# Fitting a nanobody to a Xanthomonadaceae transcriptional regulator

A leucine sits among glutamates on a helix of the target, a transcriptional regulator from Xanthomonadaceae, offering a greasy foothold on a charged surface. The binder is a nanobody that meets this site with its CDR loops and part of its framework. All structures and effects described here come from computation, not from experiment.

Target sequence: MDAIKRAIESVGNASELARRLGVVPMTITQWKRRKQIPAERCLEVEAITGISRHDLRPDVFGPAPAKKPKPAQSEAA

Starting nanobody: EVQLVESGGGLVQPGGSLRLSCAASGFTSRPYLMAWFRQAPGKEREFVAESSRNRPNEYGASVVGRFTMSRDDSKNTVYLQMNSLRAEDTAVYYCAALQRISPDRVRMYWGQGTLVTVSS

Predicted structure:
């Protein structure tokens, strides 16, 4: 599962995510290409999208804490 | 005008301790969260600690168990207690604040940083 793709889809598209973050759209494109969001951006992205920092950069923040089962999170969202 | 001012950095021997402070001013409302990051020469800026009102503090894997973040909301100040310091903790430490500026936008504010050097 690509957390960057989920973040983009949660707000609609890459341009809208860029607008909400105050960055140019190329920034989002670079994150997608690298498959990695800079550690210093993860907190902003989480605040905007609800996508966990632990999913965005598990190498920085560690694995997601225990919570509801992952399959149950497939609420018809 | 939002400002974050770090202090408390300096030279310390391995195994030593330092306490960093970050005074926040100019916010019209409390930040969504406060955090510490650090950047060693030639490396990516690294997450160190985060504090928010509705969850336990979170720490980077390299510092968990050694560093403790605390907040004084009445003073808009956060602290980073750094114990058992190691050479690899040498970095410029940055305070950061995340503010919600509208229902769908946020802004991260950064201090100028305070240098911590851990050396014999």

Residues are numbered sequentially along each chain, not by an antibody scheme. Each design is compared with the parent sequence, meaning the best one so far.

## The charged edges of the site

In the binder's CDR2, R55 lies near the target's R53, while E58 forms a salt bridge with R53 and a hydrogen bond with the target's H54. Would adopting R55→G with E58→Q improve our hit? No, the predicted change is lateral. G55 makes no lasting contact, and Q58 only grazes those two residues. Losing a repulsion may offset losing an attraction, or neither may matter much.

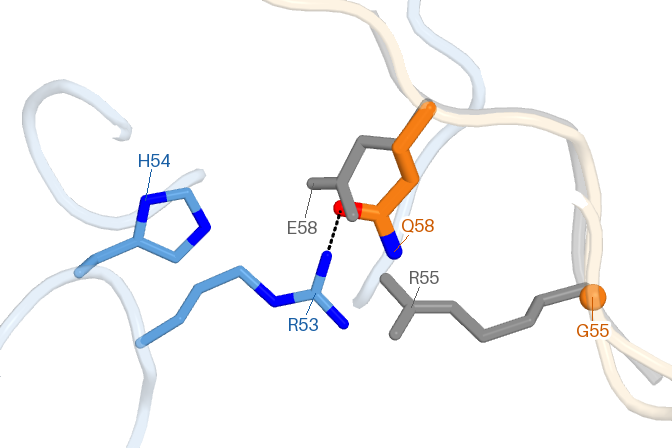
R55→G and E58→Q near the target's R53 and H54, with the old binder laid onto the new pose, old side chains in gray, new ones in orange and target residues in blue. The close-ups each come from a single predicted structure, whose polar contacts are dashed; the discussion ignores those that don't recur across predictions.

The binder's D104, in CDR3, pairs with the target's R19, rests against R20 and lies near the like-charged E16. How does D104→E alter recognition? Predicted recognition is unchanged. Glutamate keeps all three relationships, so this edge seems to accept either length of acid.

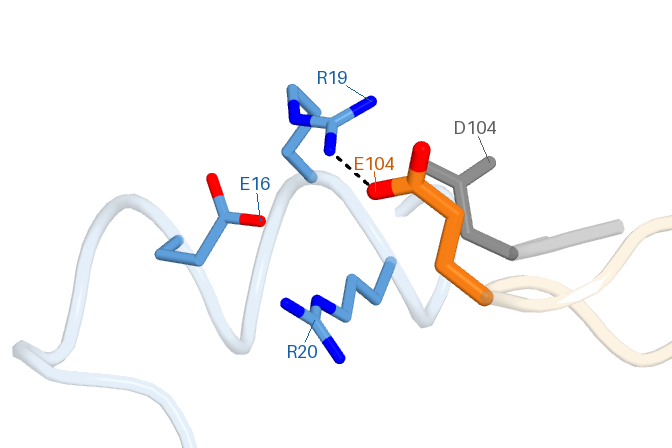
D104→E beside the target's E16, R19 and R20.

The binder's E50 forms a salt bridge with the target's R53, and its R100 hydrogen-bonds to the backbone of the target's A47. Does E50→R with R100→F cost us anything? No, predicted binding holds. R50 faces a like charge in R53 but pairs with the target's E46 and leans on L43, while F100 lies against A47. One salt bridge may be standing in for another.

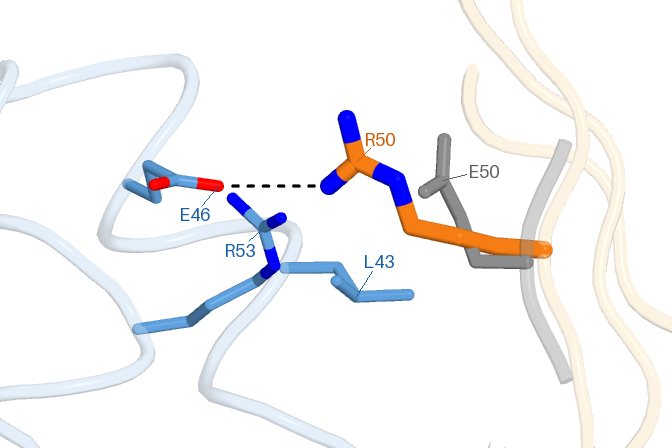
E50→R among the target's L43, E46 and R53.

In CDR1, the binder's L33 rests on the target's L43, the leucine at the heart of the site. Would L33→M, together with D104→E beside the target's R19 and R20, give a better hit? No, the models put it level with the parent sequence. M33 still covers L43 and E104 keeps the salt bridge, as expected of replacements that preserve the chemistry.

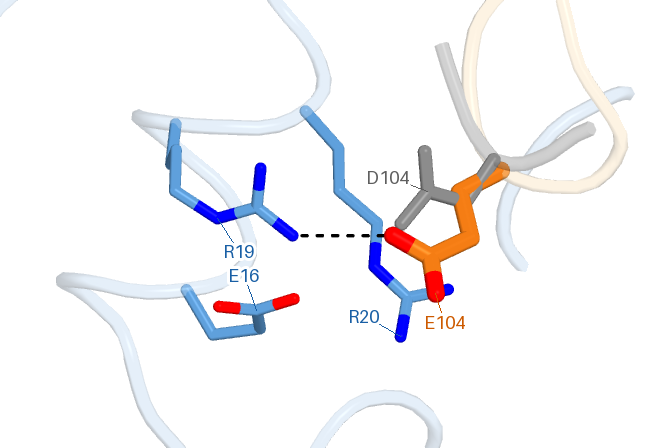
D104→E, made alongside L33→M, with the target's E16, R19 and R20.

## Along CDR3 and CDR2

The binder's V106 nestles against the target's E44 and I48. How does V106→A affect recognition? The computed result is about the same. Alanine only brushes its surroundings, while the binder's D104 gains a salt bridge with the target's R20, which may compensate.

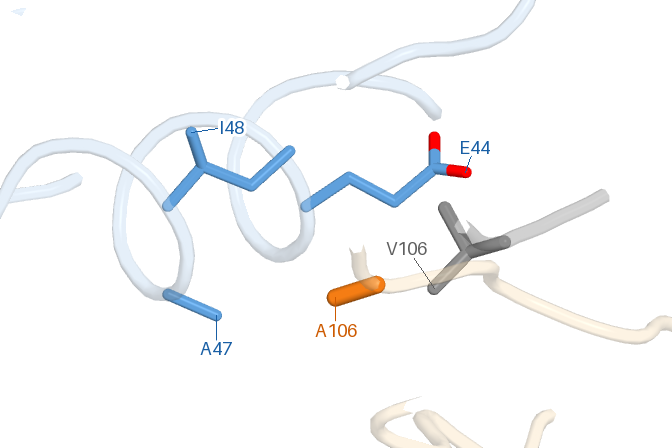
V106→A next to the target's E44, A47 and I48.

The binder's R107 makes only glancing contact with the target's E44. Is there a price for R107→F? None is predicted. The ring finds no stable partner, and in this pose the arginine apparently has little to lose.

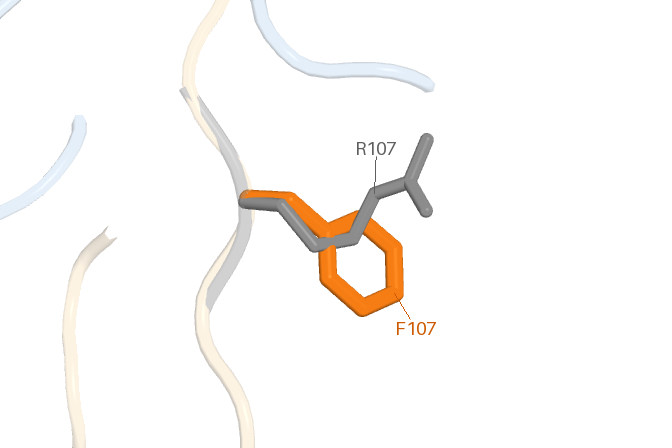
R107→F, with no target residue close enough to draw.

Would R107→Q, a neutral polar replacement for the same lightly engaged arginine, improve the hit? No, it is a sideways step in the models. Q107 also stays clear of the target. The binder's R105 gains a hydrogen bond to the backbone of the target's R20, without evident benefit.

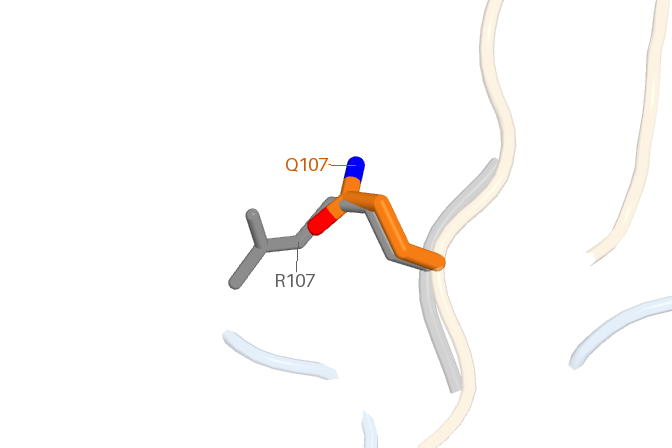
R107→Q, with no target residue within drawing range.

Back in CDR2, the binder's R55 sits near the positive charge of the target's R53. What does R55→K do to recognition? It is predicted to stay as it is. Lysine leaves the same two charges side by side.

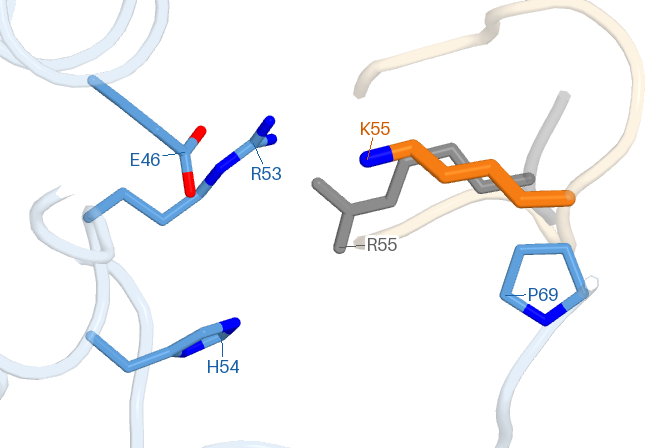
R55→K near the target's E46, R53, H54 and P69.

The binder's E50 pairs with the target's R53, and its M108 lies across the target's L43 and E44. Does E50→Q with M108→E cost us binding? Yes, the predicted loss is large. No reliable pose emerges, so the new contacts are unknown. A plausible cause is the acid at 108, which would replace hydrophobic cover with negative charge near the target's E40 and E44. However, Q50 also gives up a salt bridge, and the two effects cannot be separated.

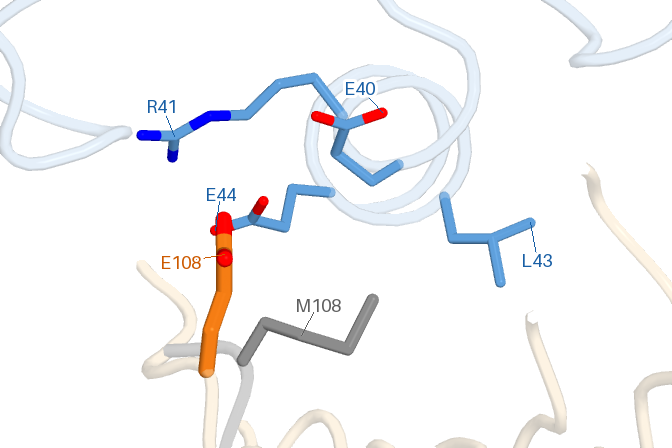
M108→E laid onto the earlier design's pose, with the target's E40, R41, L43 and E44.

Would exchanging the binder's V106, which touches the target's E44 and I48, through V106→M improve our hit? No, the prediction is level. M106 reaches the target's A47 and I48, and its backbone hydrogen-bonds to that of R20. With alanine also tolerated, this position appears flexible about size.

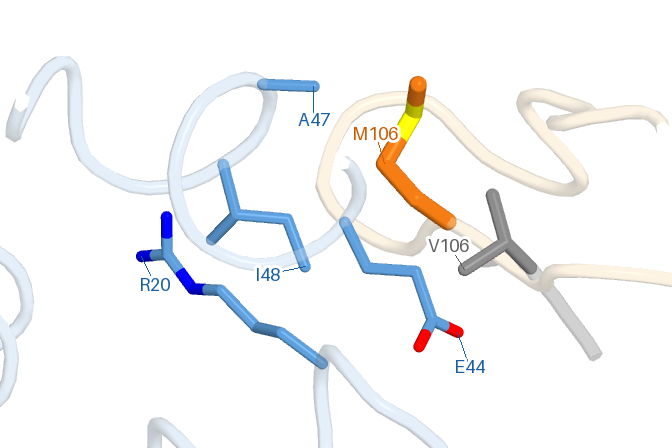
V106→M among the target's R20, E44, A47 and I48.

How does R55→Q, which removes the binder's positive charge near the target's R53, alter recognition? Modelled recognition is unchanged. Q55 has no persistent contact, suggesting that this repulsion is a minor one.

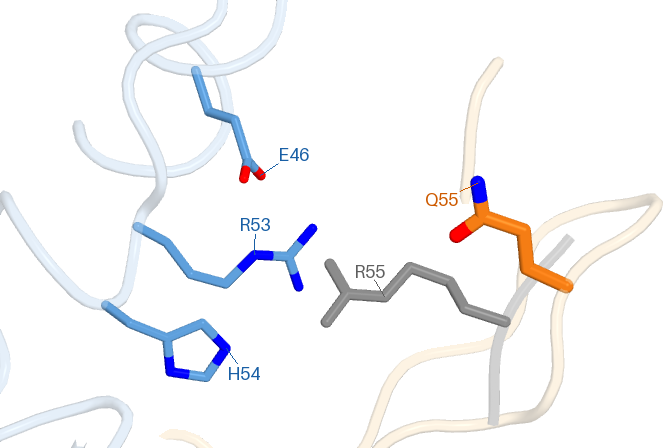
R55→Q near the target's E46, R53 and H54.

Does R100→L, at the binder residue that hydrogen-bonds to the backbone of the target's A47, carry a cost? No, binding is expected to hold. Leucine fails to settle on the target, and the binder's R105 loses its packing on the target's R20, while V106 gains a backbone hydrogen bond there. The arginine's own bond seems dispensable. The starting nanobody is still the parent sequence.

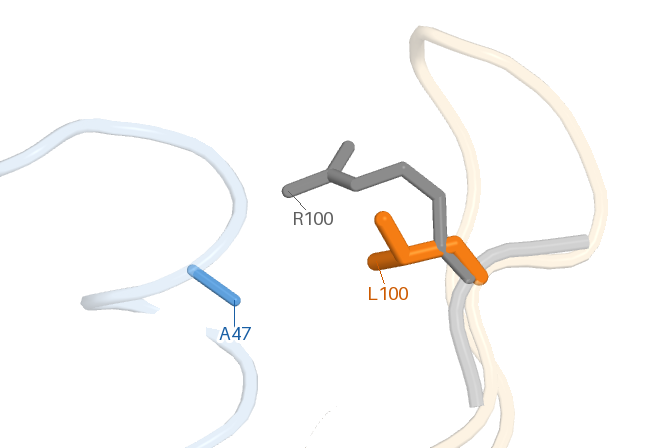
R100→L beside the target's A47.

## Around the target's R53, A47 and I48

The binder's E58 has a salt bridge with the target's R53 and a hydrogen bond with H54. Would trading the parent sequence for the E58→K design improve our hit? Yes, an improvement is predicted, and K58 is carried forward. Lysine sits near the like-charged R53 and touches A77 at the target's C-terminus. The binder's R55 is no longer close to R53, and its framework E44 gains packing and a backbone hydrogen bond with the target's A39. That bond also appears in designs with no gain, so the contacts do not readily explain this result.

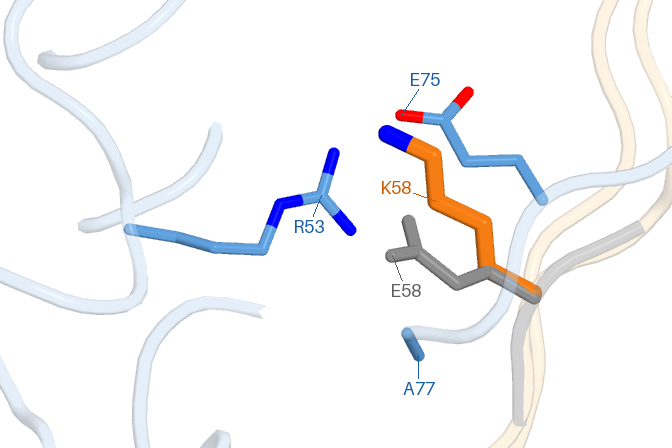
E58→K with the target's R53, E75 and A77, the old binder laid onto the new pose.

In this parent sequence, the binder's R100 only skims the target's A47 and I48. How does R100→W change recognition? Predicted recognition improves, and W100 is kept. Tryptophan lies against both residues, and the binder's L98 now reaches A47 too. The broad indole ring probably covers this hydrophobic patch better than leucine, which made no lasting contact, or phenylalanine, which packed only on A47. Both of those, though, were tried in other backgrounds.

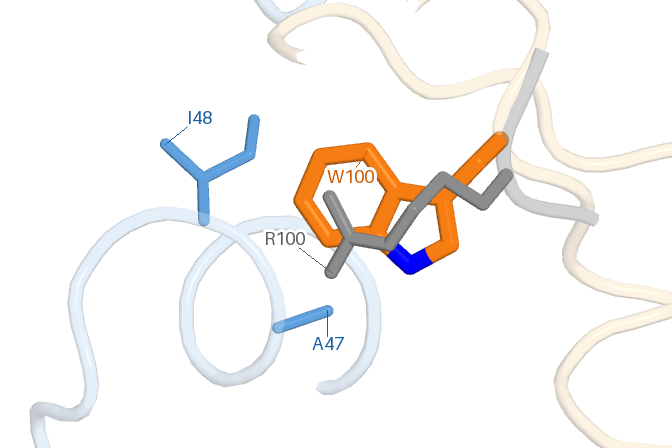
R100→W against the target's A47 and I48.

The binder's Q99 has no regular contact with the target. Its V106 now touches the target's E44 and I48 and shares a backbone hydrogen bond with R20. Does Q99→L with V106→A cost us anything? No, it gains predicted binding, and both replacements join the parent sequence. L99 stays off the target, A106 keeps the R20 bond and the I48 contact, and the binder's M108 gains a hydrogen bond from its backbone to the target's E44. The pair may help CDR3 settle, but neither can take the credit: V106→A alone was neutral in the starting background, and Q99→L is never tested alone.

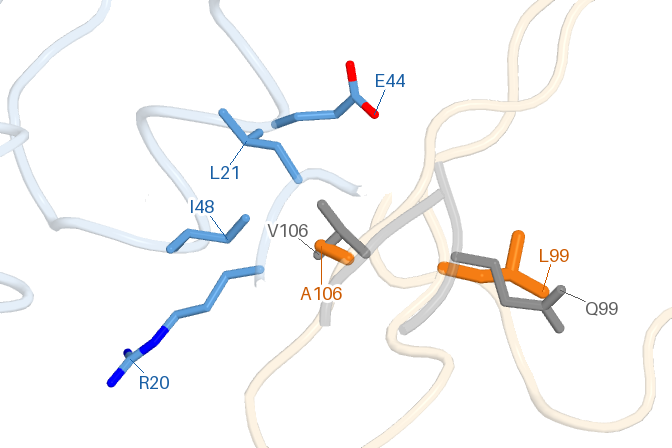
V106→A and Q99→L, with the target's R20, L21, E44 and I48.

## Around the target's L43, E44 and R20

The binder's A35 scarcely reaches the target's L43, and its D104 still pairs with the target's R19. Would adopting A35→Y with D104→E improve the hit? No, it is a large predicted setback. Y35 presses on L43 and E104 pairs with both R19 and R20, but the pose shifts and the binder's A106 loses its backbone bond to R20. Since D104→E was harmless earlier, the likelier cause is a tyrosine too bulky for the space, although it is not tested separately.

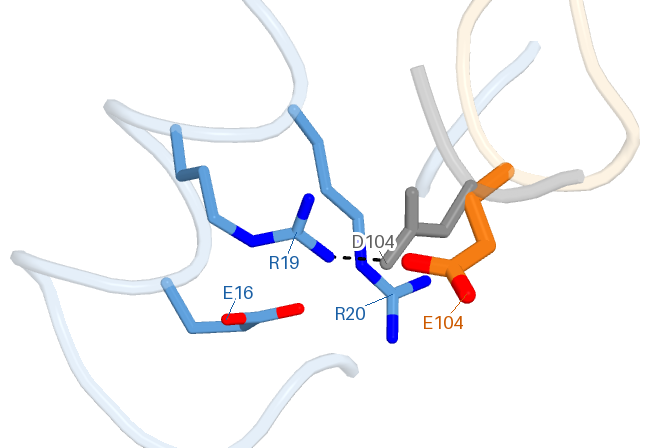
D104→E, made alongside A35→Y, with the target's E16, R19 and R20.

The binder's L98 and M108 both cover the target's L43 and E44, and the backbone of M108 hydrogen-bonds to that glutamate. How does L98→F with M108→H alter recognition? The models show little difference, so the parent sequence stays. F98 spans the target's E40, L43 and E44, while H108 touches E40, R41 and E44 and adds a hydrogen bond to E44. The binder's own E44 loses its hold on the target's A39, so gains and losses may cancel.

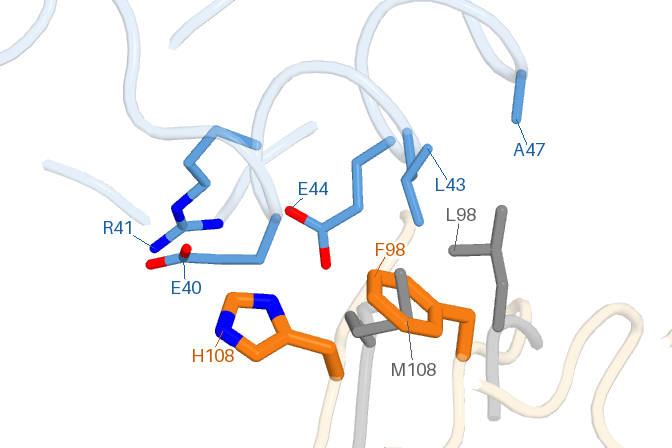
M108→H and L98→F along the target's E40, R41, L43, E44 and A47.

In the current parent sequence, the binder's R107 hydrogen-bonds to the backbone of the target's R20 and L21. Does R107→Y cost us binding? Yes, predicted binding falls sharply. Tyrosine merely grazes the target's E44, and the binder's L98 loses contact with the target's L43. Arginine suits the exposed carbonyls at the end of a helix, and it now appears to act as an anchor. It lacked those bonds in the starting design, which may be why phenylalanine and glutamine were tolerated then.

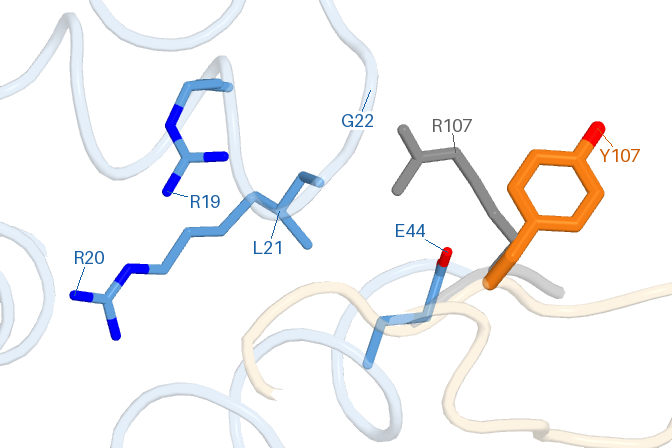
R107→Y near the target's R19, R20, L21, G22 and E44.

## What the target wants from a binder

The best design carries E58→K, Q99→L, R100→W and V106→A. It is predicted to be far better than the start, with moderate confidence in the modelled interface.

Final nanobody: EVQLVESGGGLVQPGGSLRLSCAASGFTSRPYLMAWFRQAPGKEREFVAESSRNRPNKYGASVVGRFTMSRDDSKNTVYLQMNSLRAEDTAVYYCAALLWISPDRARMYWGQGTLVTVSS

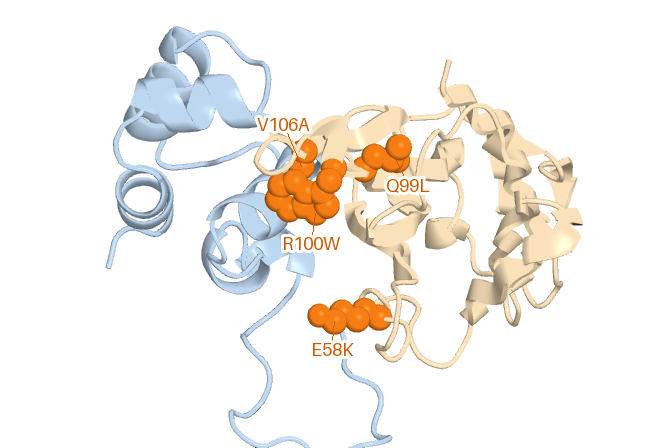
The whole final complex, with the target in pale blue, the binder in pale orange and side chains that differ from the start as orange spheres.

The predictions favor hydrophobic cover for the target's helix from E40 to I48. The binder's L33, F37, L98 and M108 surround the target's L43, and framework W110 and F47 rest on the target's E40 and F61. Tryptophan at binder position 100, spanning the target's A47 and I48, gives the most readily explained gain.

At the target's R19, R20 and L21, the models favor an acid at binder position 104 and, once the loop is seated, arginine at 107. Alanine at 106 is favored together with leucine at 99. In CDR2, lysine is preferred at 58 for unclear reasons, position 55 is permissive, and E50 keeps its salt bridge with the target's R53, though arginine there is tolerated alongside F100.

The predictions argue against tyrosine at binder position 107 when arginine is holding the target's backbone. Less certainly, since each comes with a second replacement, they also argue against a bulky residue at 35 and an acid at 108 facing the target's glutamates.